A glutamate sits in the middle of this site, a negative charge flanked by largely hydrophobic side chains on a strand whose backbone is open to pairing. The target is bacterial pyridoxine 5'-phosphate synthase, possibly just one domain of it, and the binder is a 63-residue minibinder. Everything here comes from modeled complexes of the two, so structures and binding outcomes alike are predictions, not measurements.

Target: MIELGVNIDHVATIRQARRTYEPDPVWAAVEAHLGGADGITVHLREDRRHIQDDDVRRLRDLTHIKLNLEMAATDEMVGIACGLKPEMAMLVPEGRHEITTEGGLDVVGQEAKLKLAVARLADAGIVTSVFIDAELPQVEAPARIGAKVCEIHTGP

Starting binder: SRNERVMEVLEYLAESGRIARVQLHYAVGSDDVIRLFIYYDDGSTKVLEVDENADVEVVEESR

The two are predicted to dock like this:
Amino acid sequence: MIELGVNIDHVATIRQARRTYEPDPVWAAVEAHLGGADGITVHLREDRRHIQDDDVRRLRDLTHIKLNLEMAATDEMVGIACGLKPEMAMLVPEGRHEITTEGGLDVVGQEAKLKLAVARLADAGIVTSVFIDAELPQVEAPARIGAKVCEIHTGP
Amino acid sequence: SRNERVMEVLEYLAESGRIARVQLHYAVGSDDVIRLFIYYDDGSTKVLEVDENADVEVVEESR
């Protein structure tokens, strides 16, 4: 099982703010690996605010490092993940309808939609996790949708 | 229940104030346990399991 690795989204945020090719998230991933990281975490947002599709493809192609893809549970993102085949996909909220007041993914409120997404990811051999609040209903829900892992939002 | 015991553990950890990350792994092995990976702010880790009887066992610690 991939332990959560180093998140490098901020590298892409800086590059996008500068409107340049640097700093390069792929290079940052190599540096993290050399520094001992077991894996790399990136979030490919629907709006591509920081990480871009090319970043993720290059990360998959250029490294033997385990990859955790954070993504919304939409048809577009599931399709991208199934082609990319990261070791893990973490479903995270991106819109107001997906998020709880605490900031986690509302699994209970979206159970049917999430179950379908998780099934597609699992069929592609991708381990699915969810980012959730520490509330009993949300902690009970991931098993029902077939997710194997969750990360607990530690807000307060 | 098992999930209620997990919530008790999470509440206890939150009160400690030293937790950086917590992951839960569902349906570990044939015993249907939930495994908790706890990462502390100082870099140490602890692994707990909560079984179907809501019994908690520490299965691994690092310094």
């Amino acid at each position: 099982m991939i332990e959560l690795g180093v998140n490098i989204d901020h590298v892409a945020t800086i590059r996008q703010a500068r409107r340049t090719y640097e700093p390069d998230p792929v290079w940052a991933a190599v540096e993290a690996h050399l520094g001992g990281a077991d894996g790399i975490t990136v979030h490919l947002r629907e709006d591509r605010r920081h990480i871009q599709d090319d970043d993720v493809r290059r990360l998959r192609d250029l490294t033997h490092i385990k990859l955790n893809l954070e993504m919304a549970a939409t048809d577009e993102m599931v399709g991208i993940a199934c082609g990319l085949k990261p070791e893990m996909a973490m479903l995270v909220p991106e819109g107001r309808h997906e998020i709880t007041t605490e900031g986690g993914l509302d699994v209970v409120g979206q159970e049917a939609k999430l179950k379908l997404a998780v099934a597609r990811l699992a069929d592609a051999g991708i381990v699915t996790s969810v980012f959730i609040d520490a509330e009993l209903p949300q902690v009970e829900a991931p098993a029902r949708i077939g997710a194997k892992v969750c990360e607990i939002h530690t807000g307060p | 229940s098992r999930n209620e015991r997990v919530m008790e553990v999470l509440e206890y950890l939150a009160e400690s104030g030293r937790i950086a990350r917590v992951q839960l792994h569902y349906a570990v092995g044939s015993d249907d346990v939930i495994r908790l990976f706890i990462y502390y702010d100082d870099g140490s880790t602890k692994v707990l399991e909560v079984d179907e009887n809501a019994d908690v066992e520490v299965v691994e610690e690092s310094r």

The binder's first strand runs along that target strand, with Val22, Leu24 and Tyr26 making backbone hydrogen bonds to the target's Ile152, Cys150 and Lys148, respectively. Binder Arg21 forms a salt bridge with the glutamate, Glu151. From the binder's helix, Met7 lies against target Ala134, Glu135, Leu136 and Val139, and Leu10 against Ile152. Each design below modifies the best one so far, which I'll call the working design, and is compared with it.

For binding to the target, Y39F is predicted to be neutral. On the binder's second strand, Tyr39 only grazes target Glu3, whereas phenylalanine settles against Ile2 and Leu4. Dropping the hydroxyl trades a marginal contact for some hydrophobic packing, apparently with little net benefit, so Tyr39 stays.

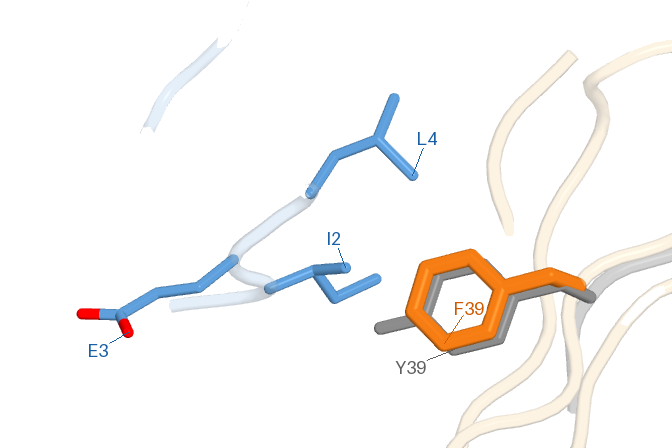
Y39F beside target Ile2, Glu3 and Leu4, with the old side chain in gray, the new one in orange and the target's residues in blue. Here and below, any dashes link polar atoms that lie close in one sampled model; the discussion ignores those that don't recur across predictions.

The thing to know about R21P is that it greatly weakens the predicted interaction. Binder Arg21 lies along target Glu151 and pairs with its charge, while the proline variant can't be placed on the target with any confidence. Proline removes the charge, lacks a backbone NH and fits poorly in most strands, so the damage may extend to the strand pairing itself. Arg21 is retained.

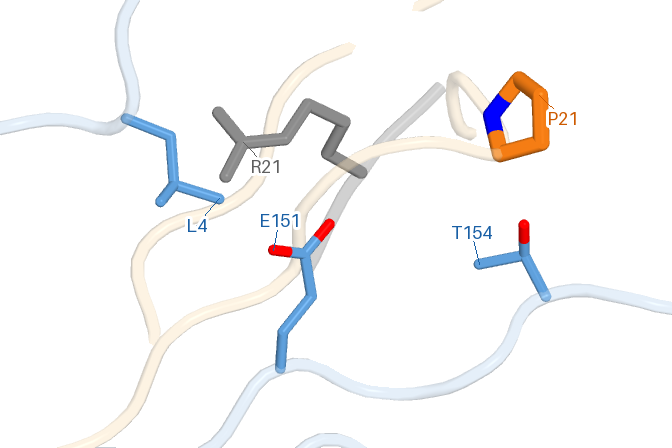
R21P overlaid on the working design's pose, with target Leu4, Glu151 and Thr154.

For the A14L variant, we'd expect stronger binding than the working design's. Ala14, on the binder's helix, has no consistent contact with the target, but leucine reaches Thr154. The longer side chain probably fills empty space and extends the nonpolar face that Met7 and Leu10 already present. Leu14 joins the working design.

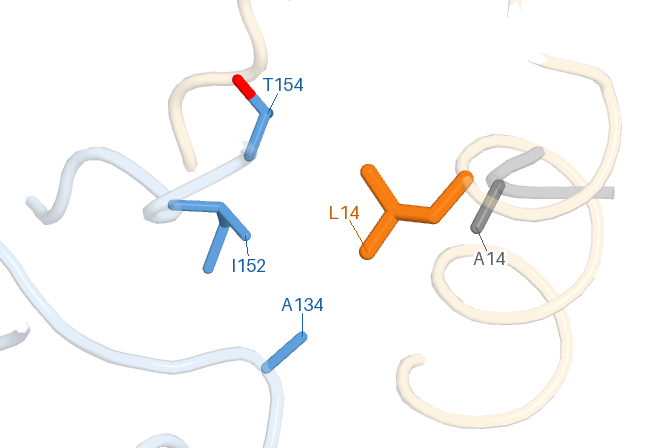
A14L with target Ala134, Ile152 and Thr154.

In the model, Q23R renders the binder no more or less sticky toward the target. Gln23, on the binder's first strand, rests against target Val149. Arginine keeps that contact and adds a salt bridge to Glu151. That glutamate already has binder Arg21 as a partner, which may be why another positive charge buys so little. Gln23 stays.

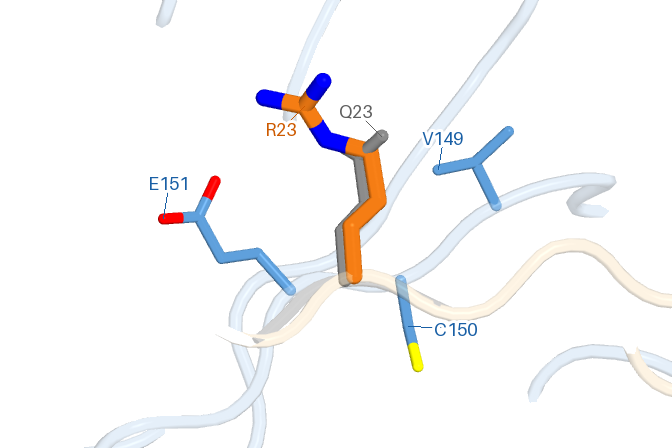
Q23R with target Val149, Cys150 and Glu151.

As long as L24V and Y26F are included, the binder is predicted to fall far short of the working design. Both lie on the pairing strand. Valine keeps Leu24's backbone bond to target Cys150 and its contacts with Cys150 and Ile152, though with less bulk. Phenylalanine keeps Tyr26's ring contacts but has no hydroxyl to bond with the backbone of target Val139. Nearby, binder Gln23 shifts from Val149 to Glu151, and Arg21 no longer packs along Glu151. The missing hydroxyl is a plausible cause, but so is looser packing from valine. Neither replacement is kept.

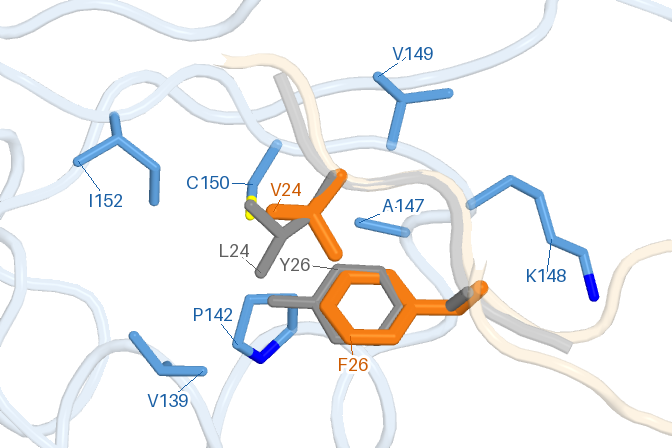
L24V and Y26F with target Val139, Pro142, Lys148, Cys150 and Ile152.

With L10G and F37Y introduced, predicted affinity falls sharply. In the working design, Leu10 on the helix covers target Ile152 and Phe37 on the second strand touches target Ile2. The variant yields no reliable bound arrangement. I'd suspect the glycine, which both removes a hydrophobic side chain and tends to destabilize helices, but the tyrosine isn't tested separately. Both are discarded.

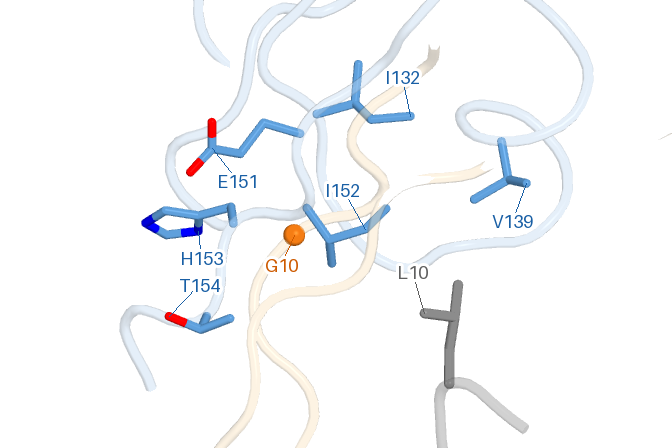
L10G overlaid on the working design's pose, with target Val139, Ile152 and Thr154.

For binding, R21S with Y26F is predicted to be strongly detrimental. Binder Ser21 hydrogen-bonds to target Glu151, as Gln23 now does too, but arginine's salt bridge and packing are gone. Phe26 again keeps the ring contacts and forfeits the bond to the target's Val139 backbone. Y26F has now featured in two poor designs, which casts suspicion on it, although each carries another replacement that could be responsible. The working design stands.

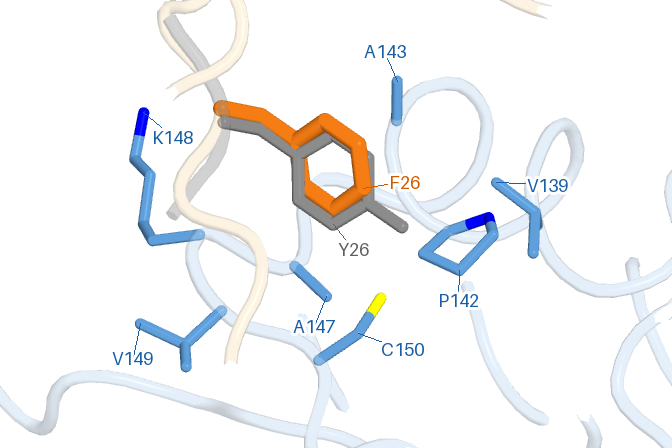
Y26F with target Val139, Pro142, Lys148, Val149 and Cys150.

What to know about V28E with F37H is that the pair strengthens the modeled interaction. The binder's loop position 28 has no lasting target contact as either valine or glutamate, and His37 touches target Ile2 just as Phe37 does. The differences appear elsewhere: binder Leu24 reaches target Val139, and Tyr26 reaches Ala143 while losing its backbone bond to Lys148. Binder Asp31 also comes close to the like-charged target Glu140. The binder may be seating a little differently, but the contacts don't clearly explain the gain or assign it to either replacement. Both carry forward.

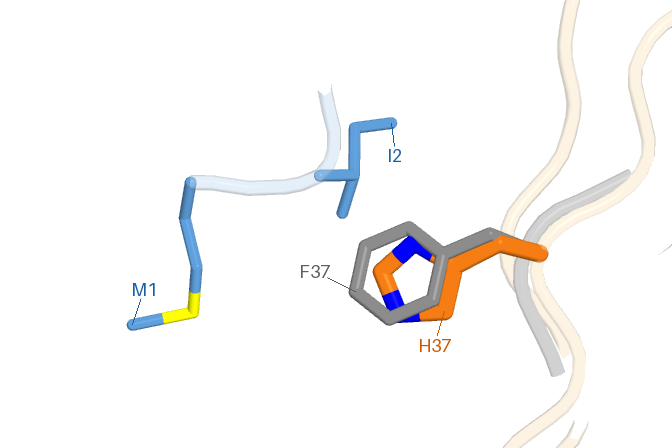
F37H with target Met1 and Ile2.

For the variant with Y26M, D31Y and Y39F, we'd expect binding to be much weaker than the working design's. Met26 regains the backbone bond to target Lys148, but gives up the bond to Val139 and the ring's contacts with Pro142 and Ala143. In the binder's loop, Tyr31 leaves target Glu140 for Ala143 and Arg144, while Phe39 sits against Ile2. Binder Gln23 gains a hydrogen bond to Glu151, and Asn3 loses one it has been making to Glu140. Since Y39F was neutral on an earlier background, positions 26 and 31 are the likelier culprits. None of the three is adopted.

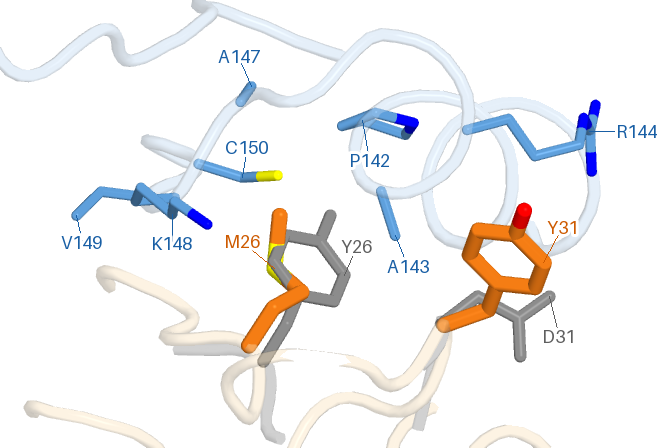
Y26M and D31Y with target Pro142, Ala143, Arg144 and Lys148.

Together, E11K, V22I and H25Y make the modeled binder stickier toward the target. Helix position 11 has no steady target contact before or after. On the pairing strand, Ile22 preserves valine's backbone bond and packing with target Ile152, and Tyr25 lies against Val149 as histidine does. The slightly larger side chains may cover those hydrophobic partners better, but with the same partners on both sides of the comparison, that is a guess. All three enter the working design.

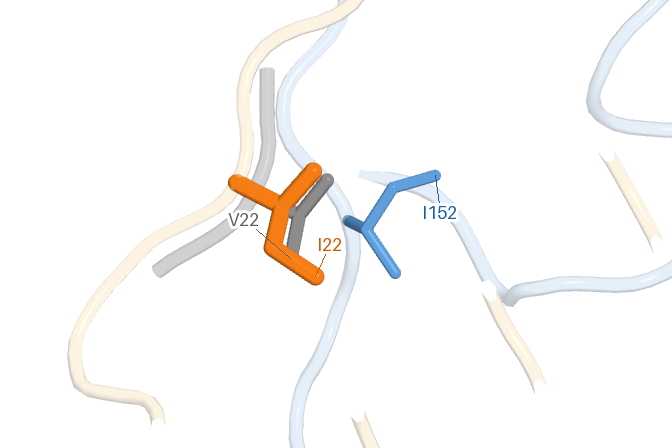
V22I with target Ile152.

As long as D31I is the only replacement, the binder should track the working design closely in predicted binding. Binder Asp31 touches target Glu140 despite their shared negative charge. Isoleucine removes the repulsion, keeps the contact and adds one with Ala143. That sounds like an improvement, so the flat result suggests that this loop's charge clash costs little. Asp31 remains.

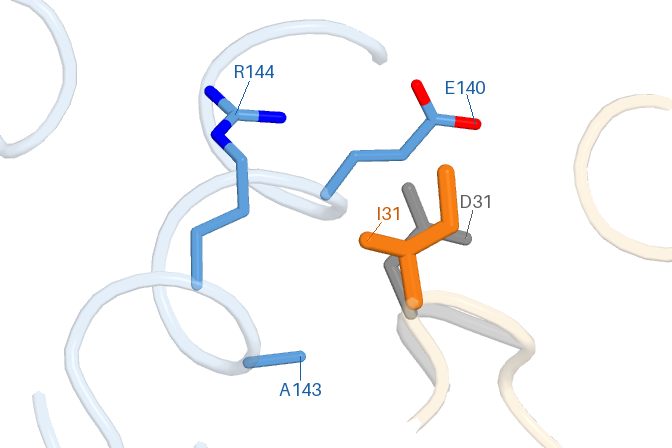
D31I with target Glu140, Ala143 and Arg144.

With S30L, D31W and E60N introduced, computed affinity drops steeply. Binder position 30 only brushes target Ala143 either way. Trp31 moves from Glu140 to Ala143 and Arg144, and binder Asn3 loses its bond to Glu140, just as with Tyr31. On the binder's fourth strand, Asn60 loses Glu60's hydrogen bond to the target's Ile2 backbone and merely skims Met1. New links to target Lys148, a backbone bond from Tyr26 and a salt bridge from Glu28, don't compensate. A bulky ring at 31 or the lost bond at 60 could each be to blame, and the set is dropped.

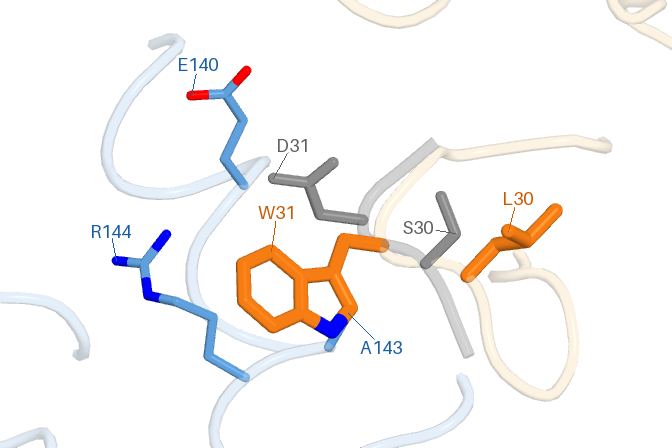
S30L and D31W with target Glu140, Ala143 and Arg144.

For target binding, the combination of M7A, D31I and H37T is predicted to be very detrimental. Of Met7's partners on the target, Ala134, Glu135, Leu136 and Val139, alanine retains only Leu136. Thr37 lets go of target Ile2, and binder Tyr39 loses both its contact with Ile2 and a hydrogen bond it now makes to the Glu3 backbone. Binder Tyr26 also slips off Lys148, and fresh contacts from Leu10, Arg21 and Tyr25 don't make up the difference. Ile31 touches Glu140 and Ala143, as it does when neutral on its own, so the loss probably comes from shrinking position 7, position 37 or both. The working design is unchanged.

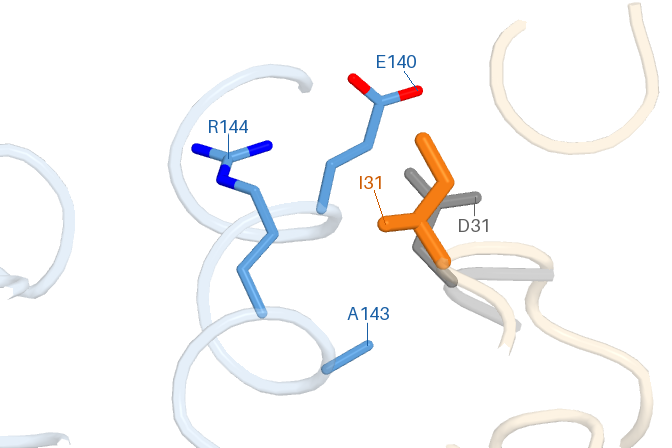
D31I, as modeled in this combination, with target Glu140, Ala143 and Arg144.

The thing about A20M is that it leaves the predicted interaction essentially alone. At this spot on the binder's first strand, alanine and methionine both only skim target Thr154, though neighboring Arg21 picks up packing against Glu151. Unlike at position 14, the extra length seems to find nothing to fill. Ala20 stays.

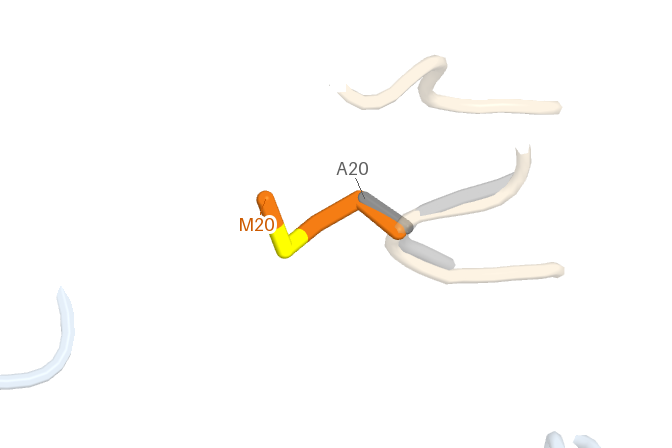
A20M, with no target residue close enough to be drawn.

For the I22L variant, we'd expect binding on par with the working design's. Leucine makes the same backbone bond and side-chain contact with target Ile152, and binder Gln23 gains a contact with Glu151. The position appears to accept either branching pattern in a hydrophobic side chain of this size. Ile22 is kept.

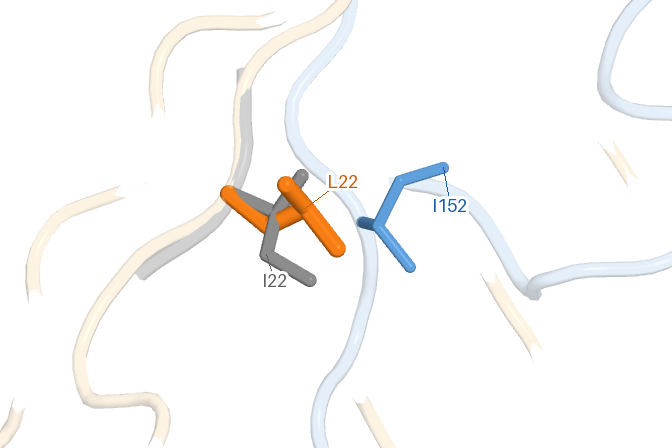
I22L with target Ile152.

In the model, Y25L with Y26D leaves the binder far less sticky toward the target. Leu25 maintains tyrosine's contact with target Val149. Asp26, however, hardly reaches Lys148, abandoning Tyr26's bond to Val139 and its packing against Pro142, Ala143, Val149 and Cys150. Binder Leu24 loses Val139 and Asp31 leaves Glu140, while Arg21 gains target Leu4. A short, charged side chain in a largely nonpolar niche is the likeliest explanation, though it isn't isolated. Neither replacement is kept.

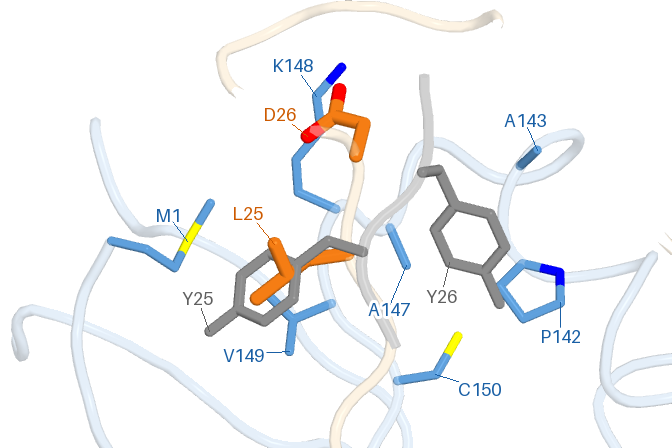
Y25L and Y26D with target Pro142, Ala143, Lys148, Val149 and Cys150.

The best design overall therefore carries E11K, A14L, V22I, H25Y, V28E and F37H. It has a confidently modeled interface and is predicted to bind far better than the starting binder.

Final binder: SRNERVMEVLKYLLESGRIARIQLYYAEGSDDVIRLHIYYDDGSTKVLEVDENADVEVVEESR

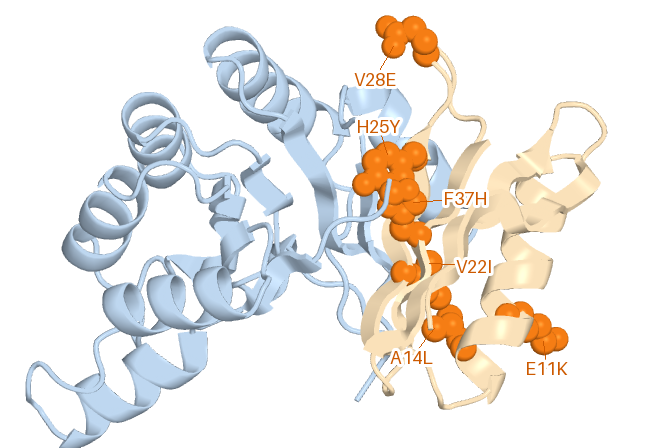
The final complex, with the target in pale blue, the binder in pale orange and the side chains that differ from the start as orange spheres.

For this target, the predictions favor a binder strand that pairs with the backbone at Cys150 and Ile152. On that strand, they favor arginine at 21 for target Glu151, isoleucine or leucine at 22, leucine at 24, and tyrosine at 26, with its ring against target Pro142 and its hydroxyl toward the Val139 backbone. Every design that replaces Tyr26 fares far worse, although always alongside other replacements. The binder's helix does best with long hydrophobic side chains, Met7, Leu10 and Leu14, covering the target from Leu136 across Ile152 to Thr154. Binder His37, Tyr39, Thr45, Val47 and Glu60 complete the interface around target Ile2.

The predictions argue against proline at 21 and, less directly, against small residues at 7, 10, 21 or 37 and bulky aromatics at 31. They show no reward for another positive charge aimed at Glu151 from 23, a longer side chain at 20, or simply removing the negative charge at 31.